The target is a bacterial GIY-YIG domain-containing protein.

Target sequence: MSWVCYLLRCADGTLYCGITNDLDKRLAAHNAGIAAKYTRTRGPVELAYMERCPDKSAALKREMAIKQLTRAEKLALIDSGSIVAA

Starting minibinder: QNLIKLSSSALRRYLEMIIRAAKSLEKAIKNKDYDKAYKIALKMLRLAMKFEKEAKTKEEKKLANFLFNSAYRLKYKYLVKKKYSEEEKKKKQ

Backbone model:
């Protein structure tokens, strides 16, 4: 199990930053429509960004750093992490 | 990123296959063919995992992580778009 730091894009335009050690489980819950009521009524949510971290401490530090970014900087981070421009 | 020197022909072949798949994914996205986009993203993820298993140098492992993260994000994005499109068709029928 590796820790990841991620950004979700919700339908209301908000960007949520979080960490998890089971991204597949978290995303499967959103795909199945059984995630928290907050995200169900704001669906669909997109996984906008992810990065694997070597441990929880690194993930927490990365989460803090990303949360301090402006929206424009978060959007730039999202764009830089894509193989496909669209 | 494409300027990294690769230590084996297997790594080069996987990267070239990923690049070709990315171009096909762009075409599928433009056509709003989200079932095809999802399938291409799955192929890219599998290739990224093979690239990661063969990566040896620090730079190759960094590229492997980039390819994996990017392909994983694309897989999820087009799974969601595929399911949303299918639900909209059911509501209109």
């Amino acid at each position: 199990m590796s820790w990841v730091c991620y950004l979700l894009r919700c339908a209301d335009g908000t960007l949520y930053c979080g960490i998890t050690n089971d991204l597949d489980k978290r995303l499967a819950a959103h795909n199945a429509g059984i995630a928290a009521k907050y995200t169900r009524t704001r669906g669909p949510v997109e996984l906008a960004y992810m990065e694997r971290c070597p441990d929880k401490s690194a993930a927490l530090k990365r989460e803090m750093a990303i949360k301090q970014l402006t929206r424009a900087e978060k959007l730039a981070l999202i764009d830089s992490g894509s193989i496909v421009a669209a | 990123q494409n300027l990294i020197k690769l230590s084996s022909s297997a790594l080069r072949r996987y990267l070239e296959m990923i690049i070709r798949a990315a171009k096909s994914l762009e075409k599928a996205i433009k056509n709003k063919d989200y079932d095809k986009a999802y399938k291409i993203a799955l192929k890219m993820l599998r290739l990224a995992m093979k690239f990661e298993k063969e990566a040896k140098t620090k730079e190759e492992k960094k590229l492997a992580n980039f390819l994996f993260n990017s392909a994983y994000r694309l897989k999820y994005k087009y799974l969601v778009k595929k399911k949303y499109s299918e639900e909209e068709k059911k509501k209109k029928q």

Every structure and outcome here reflects a computer prediction of the interface, not a laboratory measurement.

## Variant 1

Problem: The starting design, our first incumbent, has no reliable placement on the target, so its contacts are unknown. What comes of E26->K + F68->Y, which reverses a charge in binder helix 1 and adds a hydroxyl in helix 3?

Solution: Predicted binding is about the same, and the placement stays uncertain. Neither change is kept.

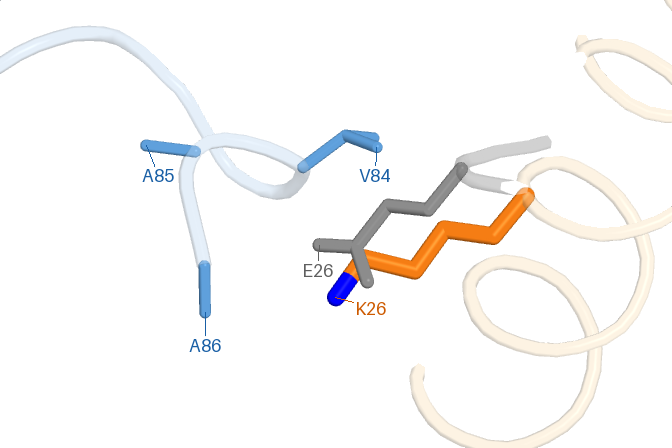
E26->K near target V84, A85 and A86, with the old side chain gray, the new one orange and target residues blue. Dashes in these pictures mark polar contacts in a single prediction; a bond that most other predictions lack is treated as absent in the text.

## Variant 2

Problem: What does F68->Y do alone?

Solution: It leaves predicted binding essentially unchanged. The hydroxyl does not settle the binder's position and is dropped.

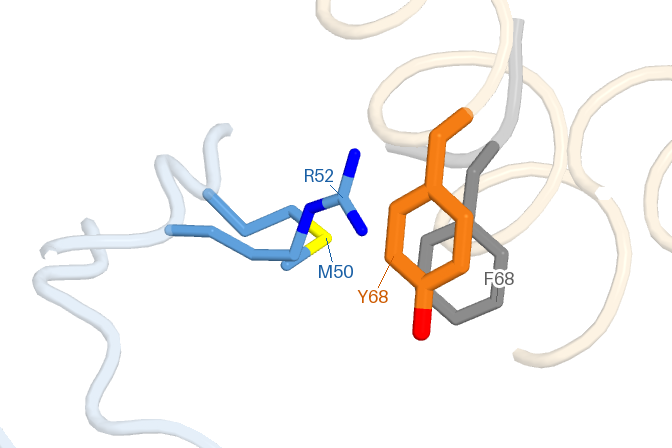
F68->Y with target M50 and R52.

## Variant 3

Problem: E52->L + L67->A removes a charge from helix 2 and shortens a hydrophobic side chain in helix 3. How does it fare?

Solution: The pair is predicted to weaken binding and is discarded. No dependable contacts explain why.

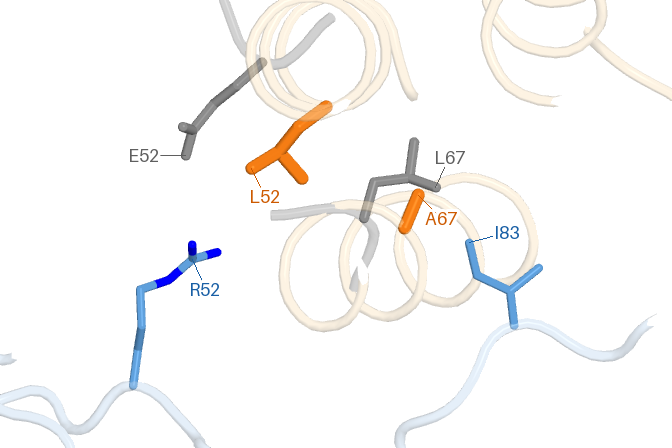
E52->L + L67->A with target R52 and I83.

## Variant 4

Problem: What happens when I29->E puts an acid at a hydrophobic position in helix 1?

Solution: Predicted binding hardly moves, and the binder remains unplaced. The incumbent stays.

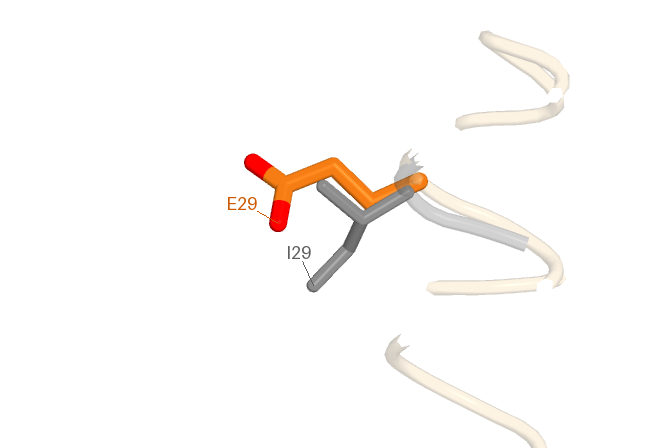
I29->E, with the old binder overlaid on the new pose and no target residue close enough to draw.

## Variant 5

Problem: V80->A trims a branched side chain late in helix 3. Does it matter?

Solution: Predicted binding is similar, with no clear interface. Valine stays.

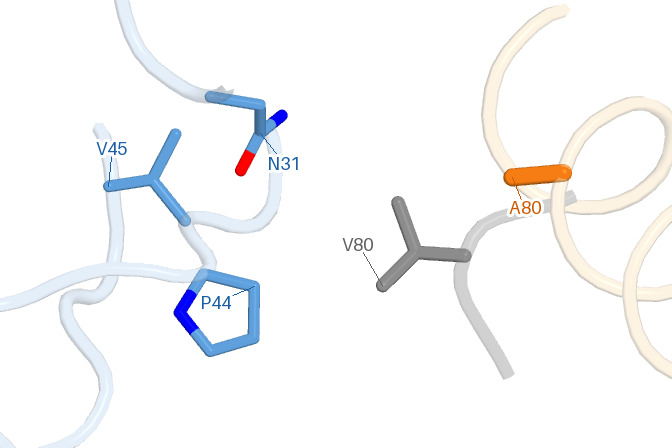
V80->A with target N31, P44 and V45.

## Variant 6

Problem: E26->K + N65->D + Y76->Q combines the helix 1 charge reversal with a new acid and a lost ring in helix 3. What follows?

Solution: The set is predicted to impair binding and is rejected. Without a trustworthy structure, the cause is unclear.

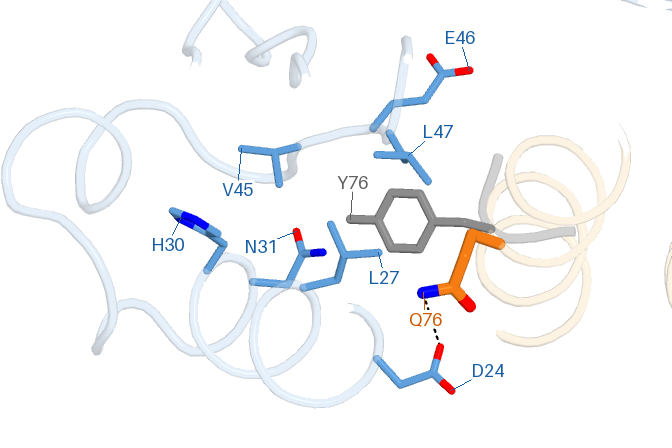
Y76->Q with target residues including L27, N31 and L47.

## Variant 7

Problem: R73->Q + K75->Q replaces two positive charges in helix 3 with neutral, polar amides. What is the effect?

Solution: Predicted binding is weaker, so both are dropped. The interface remains unresolved and offers no explanation.

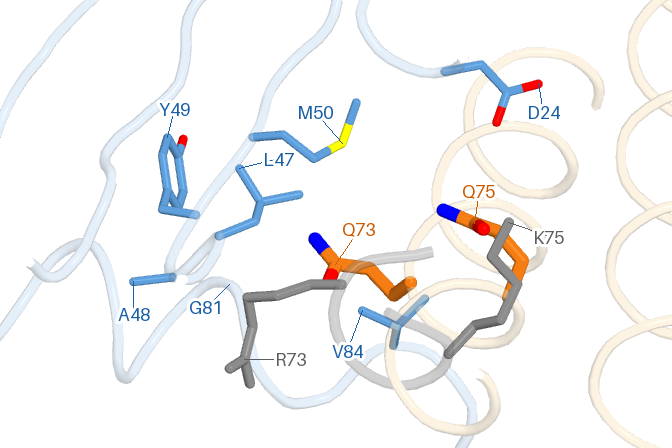
R73->Q + K75->Q with target residues including D24, L47, Y49 and M50.

## Variant 8

Problem: L67->I moves a side-chain branch closer to the backbone of helix 3. What results?

Solution: There is little difference in predicted binding, and still no settled placement. Leucine stays.

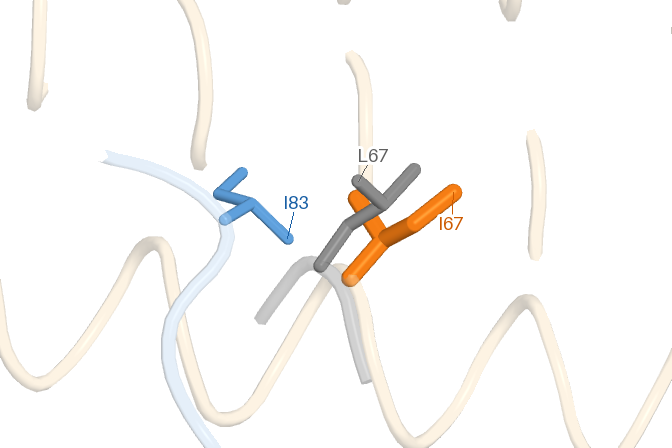
L67->I with target I83.

## Variant 9

Problem: F68->G + V80->N strips a ring from helix 3 and adds an amide farther along. How does it compare?

Solution: Predicted binding is about level with the starting design, which remains the incumbent. Neither has a defined interface.

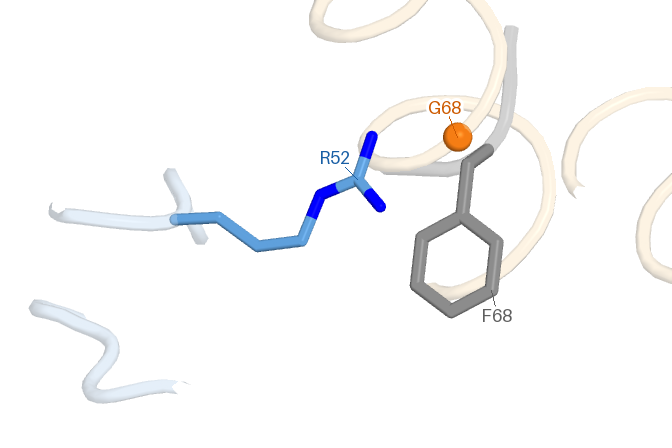
F68->G with target R52.

## Variant 10

Problem: R73->V exchanges a long, charged side chain in helix 3 for a compact hydrophobic one. What do you expect?

Solution: This change is predicted to strengthen binding greatly, and the variant becomes the incumbent. The binder now sits in a well-defined position, with V73 against target strand residues L47, A48, Y49 and M50. This largely nonpolar patch probably suits valine, whereas burying arginine's charge would be costly. Polar glutamine, tried alongside K75->Q, did not help, suggesting that removing the charge may not be enough.

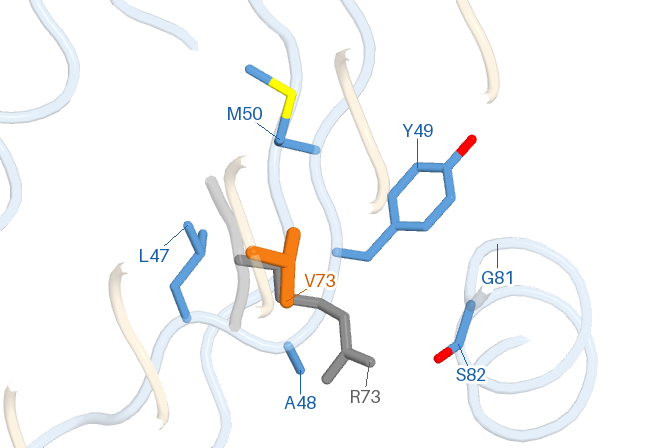
R73->V with target residues including L47, A48, Y49 and M50.

## Variant 11

Problem: Binder A22 in helix 1 grazes target I83 and V84, while F66 in helix 3 rests on target G81 and I83. What does A22->T + F66->I do?

Solution: It is predicted to weaken binding and is not kept. Binder T22 and L67 now lie against target I83, but I66 only brushes it and misses G81. Losing the broad aromatic surface may outweigh the gains, though neither change is isolated.

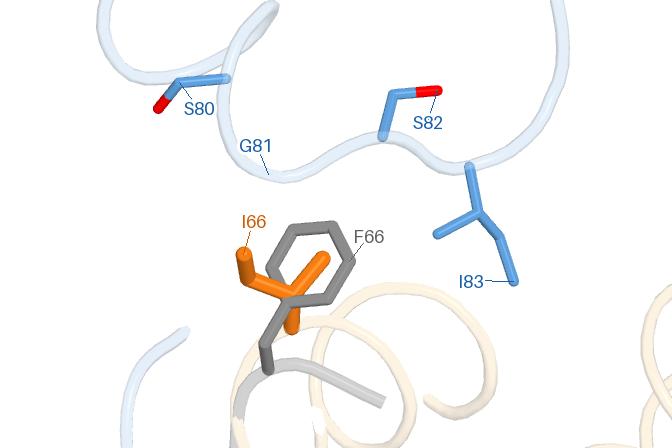
F66->I with target S80, G81, S82 and I83.

## Variant 12

Problem: Binder E26 now contacts target V84, and F68 leans on target R52. How does E26->K + F68->Y fare in this setting?

Solution: Predicted binding is again about the same, and the incumbent stands. Both contacts persist, probably because lysine retains a hydrocarbon stem and tyrosine retains the ring.

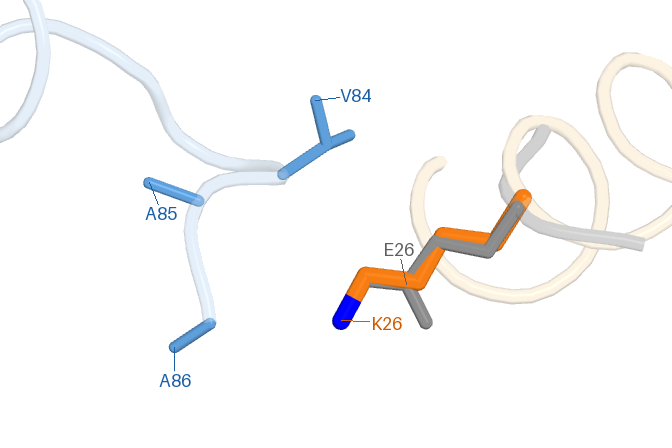
E26->K with target V84, A85 and A86.

## Variant 13

Problem: In helix 3, F66 covers target G81 and I83, and N69 meets target M50 and E51. What happens with F66->Y + N69->Y?

Solution: Predicted binding is far weaker, and the variant is discarded. The binder no longer has a reliable placement. A bulky ring at 69 or an added hydroxyl at 66 may crowd a close-fitting surface.

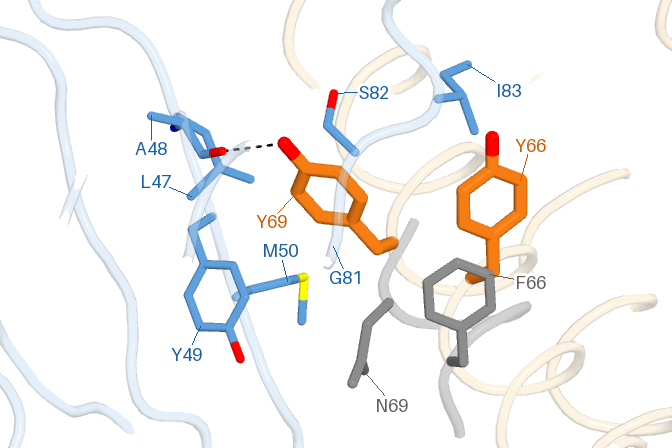
F66->Y + N69->Y with target residues including Y49, M50, G81 and I83.

## Variant 14

Problem: Binder Y38 in helix 2 and V80 in helix 3 make no lasting target contact, while F68 lies against target R52. What comes of Y38->H + F68->Y + V80->R?

Solution: The trio is predicted to improve binding, and all three carry forward. Y68 stays against target R52, and R80 lightly reaches target N31, P44 and V45. Arginine's length may extend the interface, but these faint contacts do not establish which change matters.

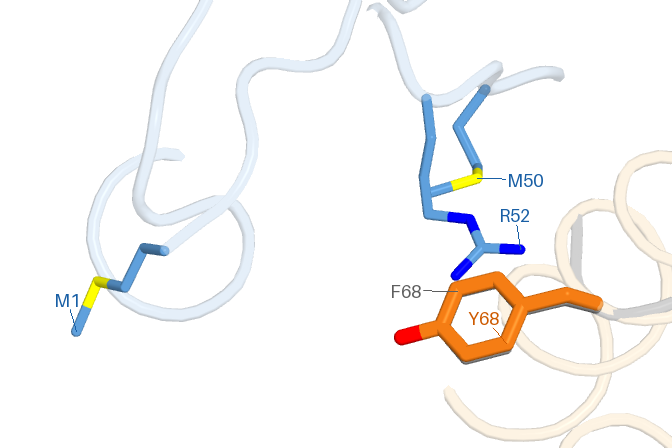
F68->Y with target M1, M50 and R52.

## Variant 15

Problem: Binder E26 and L74, from helices 1 and 3, both contact target V84, and E26 hydrogen-bonds to the backbone of target A85. R80 skims target N31, P44 and V45. How does E26->I + L74->W + R80->L compare?

Solution: It is predicted to impair binding severely and is rejected. I26 keeps target V84 but cannot make the side-chain hydrogen bond, and L80 grazes only target V45. W74 contacts target V84 and hydrogen-bonds to S82. Binder F66 and L67 gain contacts with this loop, while S70 loses its bond to the target G81 backbone. Tryptophan's bulk may shift the fit, though the other changes could contribute.

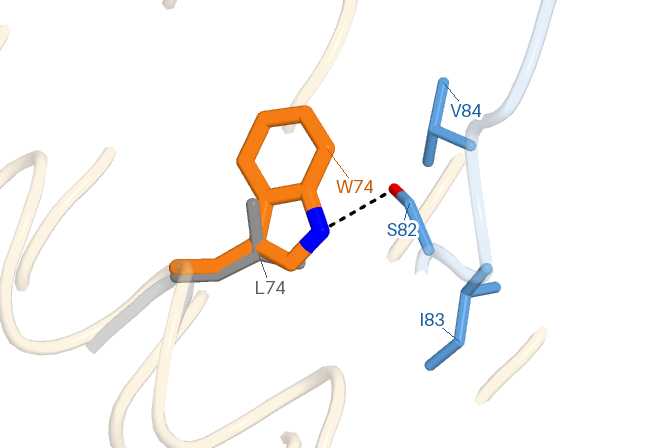
L74->W with target S82, I83 and V84.

## Variant 16

Problem: Binder E26 engages target V84 and A85. N69 meets target M50 and E51 and hydrogen-bonds to the R52 backbone. Y76 rests on target L27 and L47 and hydrogen-bonds to N31. What does E26->M + N69->D + Y76->Q do?

Solution: Predicted binding is much weaker, so the incumbent stays. The binder's position becomes uncertain. Aspartate lacks asparagine's hydrogen-bond donor and could repel target E51, while glutamine offers the leucines less nonpolar surface. Either might matter, as might losing the acid at 26.

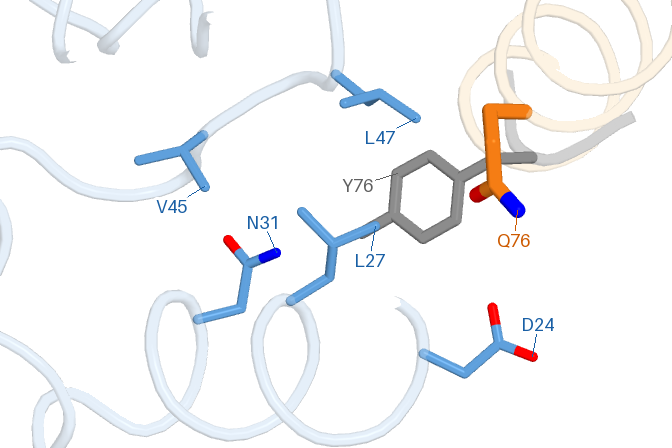
Y76->Q, overlaid on the earlier design's pose, with target D24, L27, N31, V45 and L47.

## Variant 17

Problem: Binder E52 in helix 2 forms a salt bridge with target R52, and K77 in helix 3 has no consistent partner. What follows from E52->D + K77->R, which preserves both charges?

Solution: The pair is predicted to strengthen binding and joins the incumbent. D52 keeps the salt bridge, and R77 brushes target L47 and A86. Binder Y72 gains contact with target M1, while S70 loses its bond to the target G81 backbone, so that bond appears dispensable. The shorter acid may hold the bridge with less flexibility, but the changes are not tested separately.

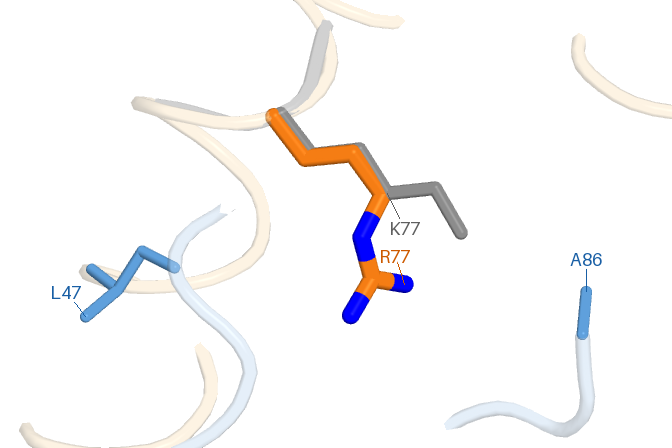
K77->R with target L47 and A86.

## Variant 18

Problem: Binder A22 grazes target I83 and V84, N65 hydrogen-bonds to target R52, and Y68 lies against that same arginine. What is the effect of A22->I + N65->K + Y68->I?

Solution: The set is predicted to weaken binding sharply and is dropped. I22 contacts target I83 and I68 still meets target R52, but K65 has no stable partner, perhaps because that arginine repels it. Binder N69 loses its bond to the target R52 backbone, and Y76 takes over target L23 and D24 from binder Y72, suggesting that helix 3 shifts.

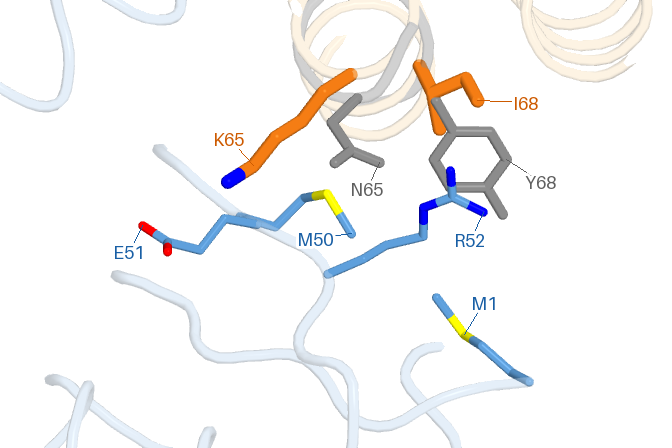
N65->K + Y68->I with target M1, M50, E51 and R52.

## Variant 19

Problem: Binder I29 in helix 1 has no persistent target contact. What does the more flexible side chain of I29->M bring?

Solution: Predicted binding is effectively unchanged, and isoleucine stays. Methionine finds no steady partner either, probably because this position lies outside the interface.

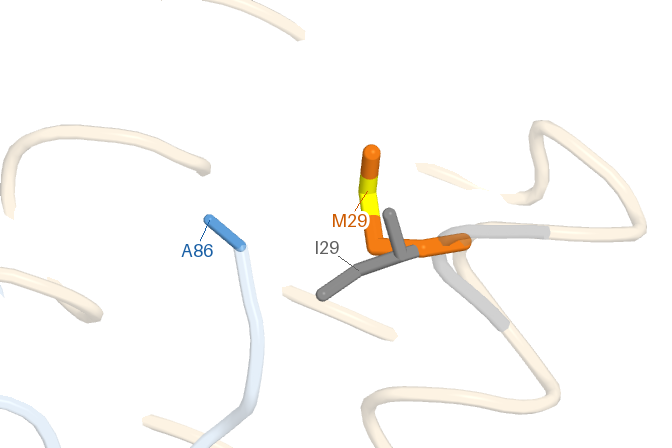
I29->M with target A86.

## What the predictions favor

The best design is variant 17, which carries Y38->H + E52->D + F68->Y + R73->V + K77->R + V80->R and has far stronger predicted binding than the start.

Final sequence: QNLIKLSSSALRRYLEMIIRAAKSLEKAIKNKDYDKAHKIALKMLRLAMKFDKEAKTKEEKKLANFLYNSAYVLKYRYLRKKKYSEEEKKKKQ

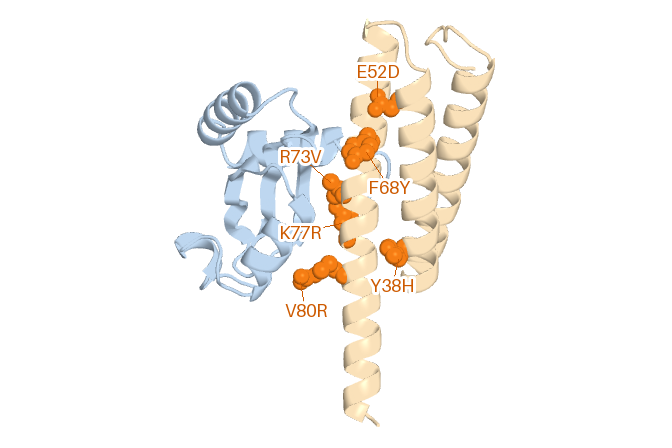
The final complex, with the target pale blue, the binder pale orange and side chains that differ from the start as orange spheres.

The predictions favor an interface carried by binder helix 3. The clearest preference is a compact hydrophobic residue at 73, facing target L47, Y49 and M50. Around it, aromatic residues cover broad surfaces. Y72 meets target M1, L23, L47 and M50 and hydrogen-bonds to D24, while Y76 meets target L27 and L47 and hydrogen-bonds to N31. Binder F66 covers target G81 to I83, S70 bonds to the target I83 backbone, and binder L25, E26 and L74 gather around target V84.

Near target R52, the favored arrangement is an acid at binder position 52, a ring at 68, and neutral amides at 65 and 69 for hydrogen bonds.

The predictions disfavor arginine at 73. Other cautions come from combined changes and are less certain: avoid positive charge at 65, a bulky or acidic residue at 69, tryptophan at 74, and loss of the rings at 66 and 76.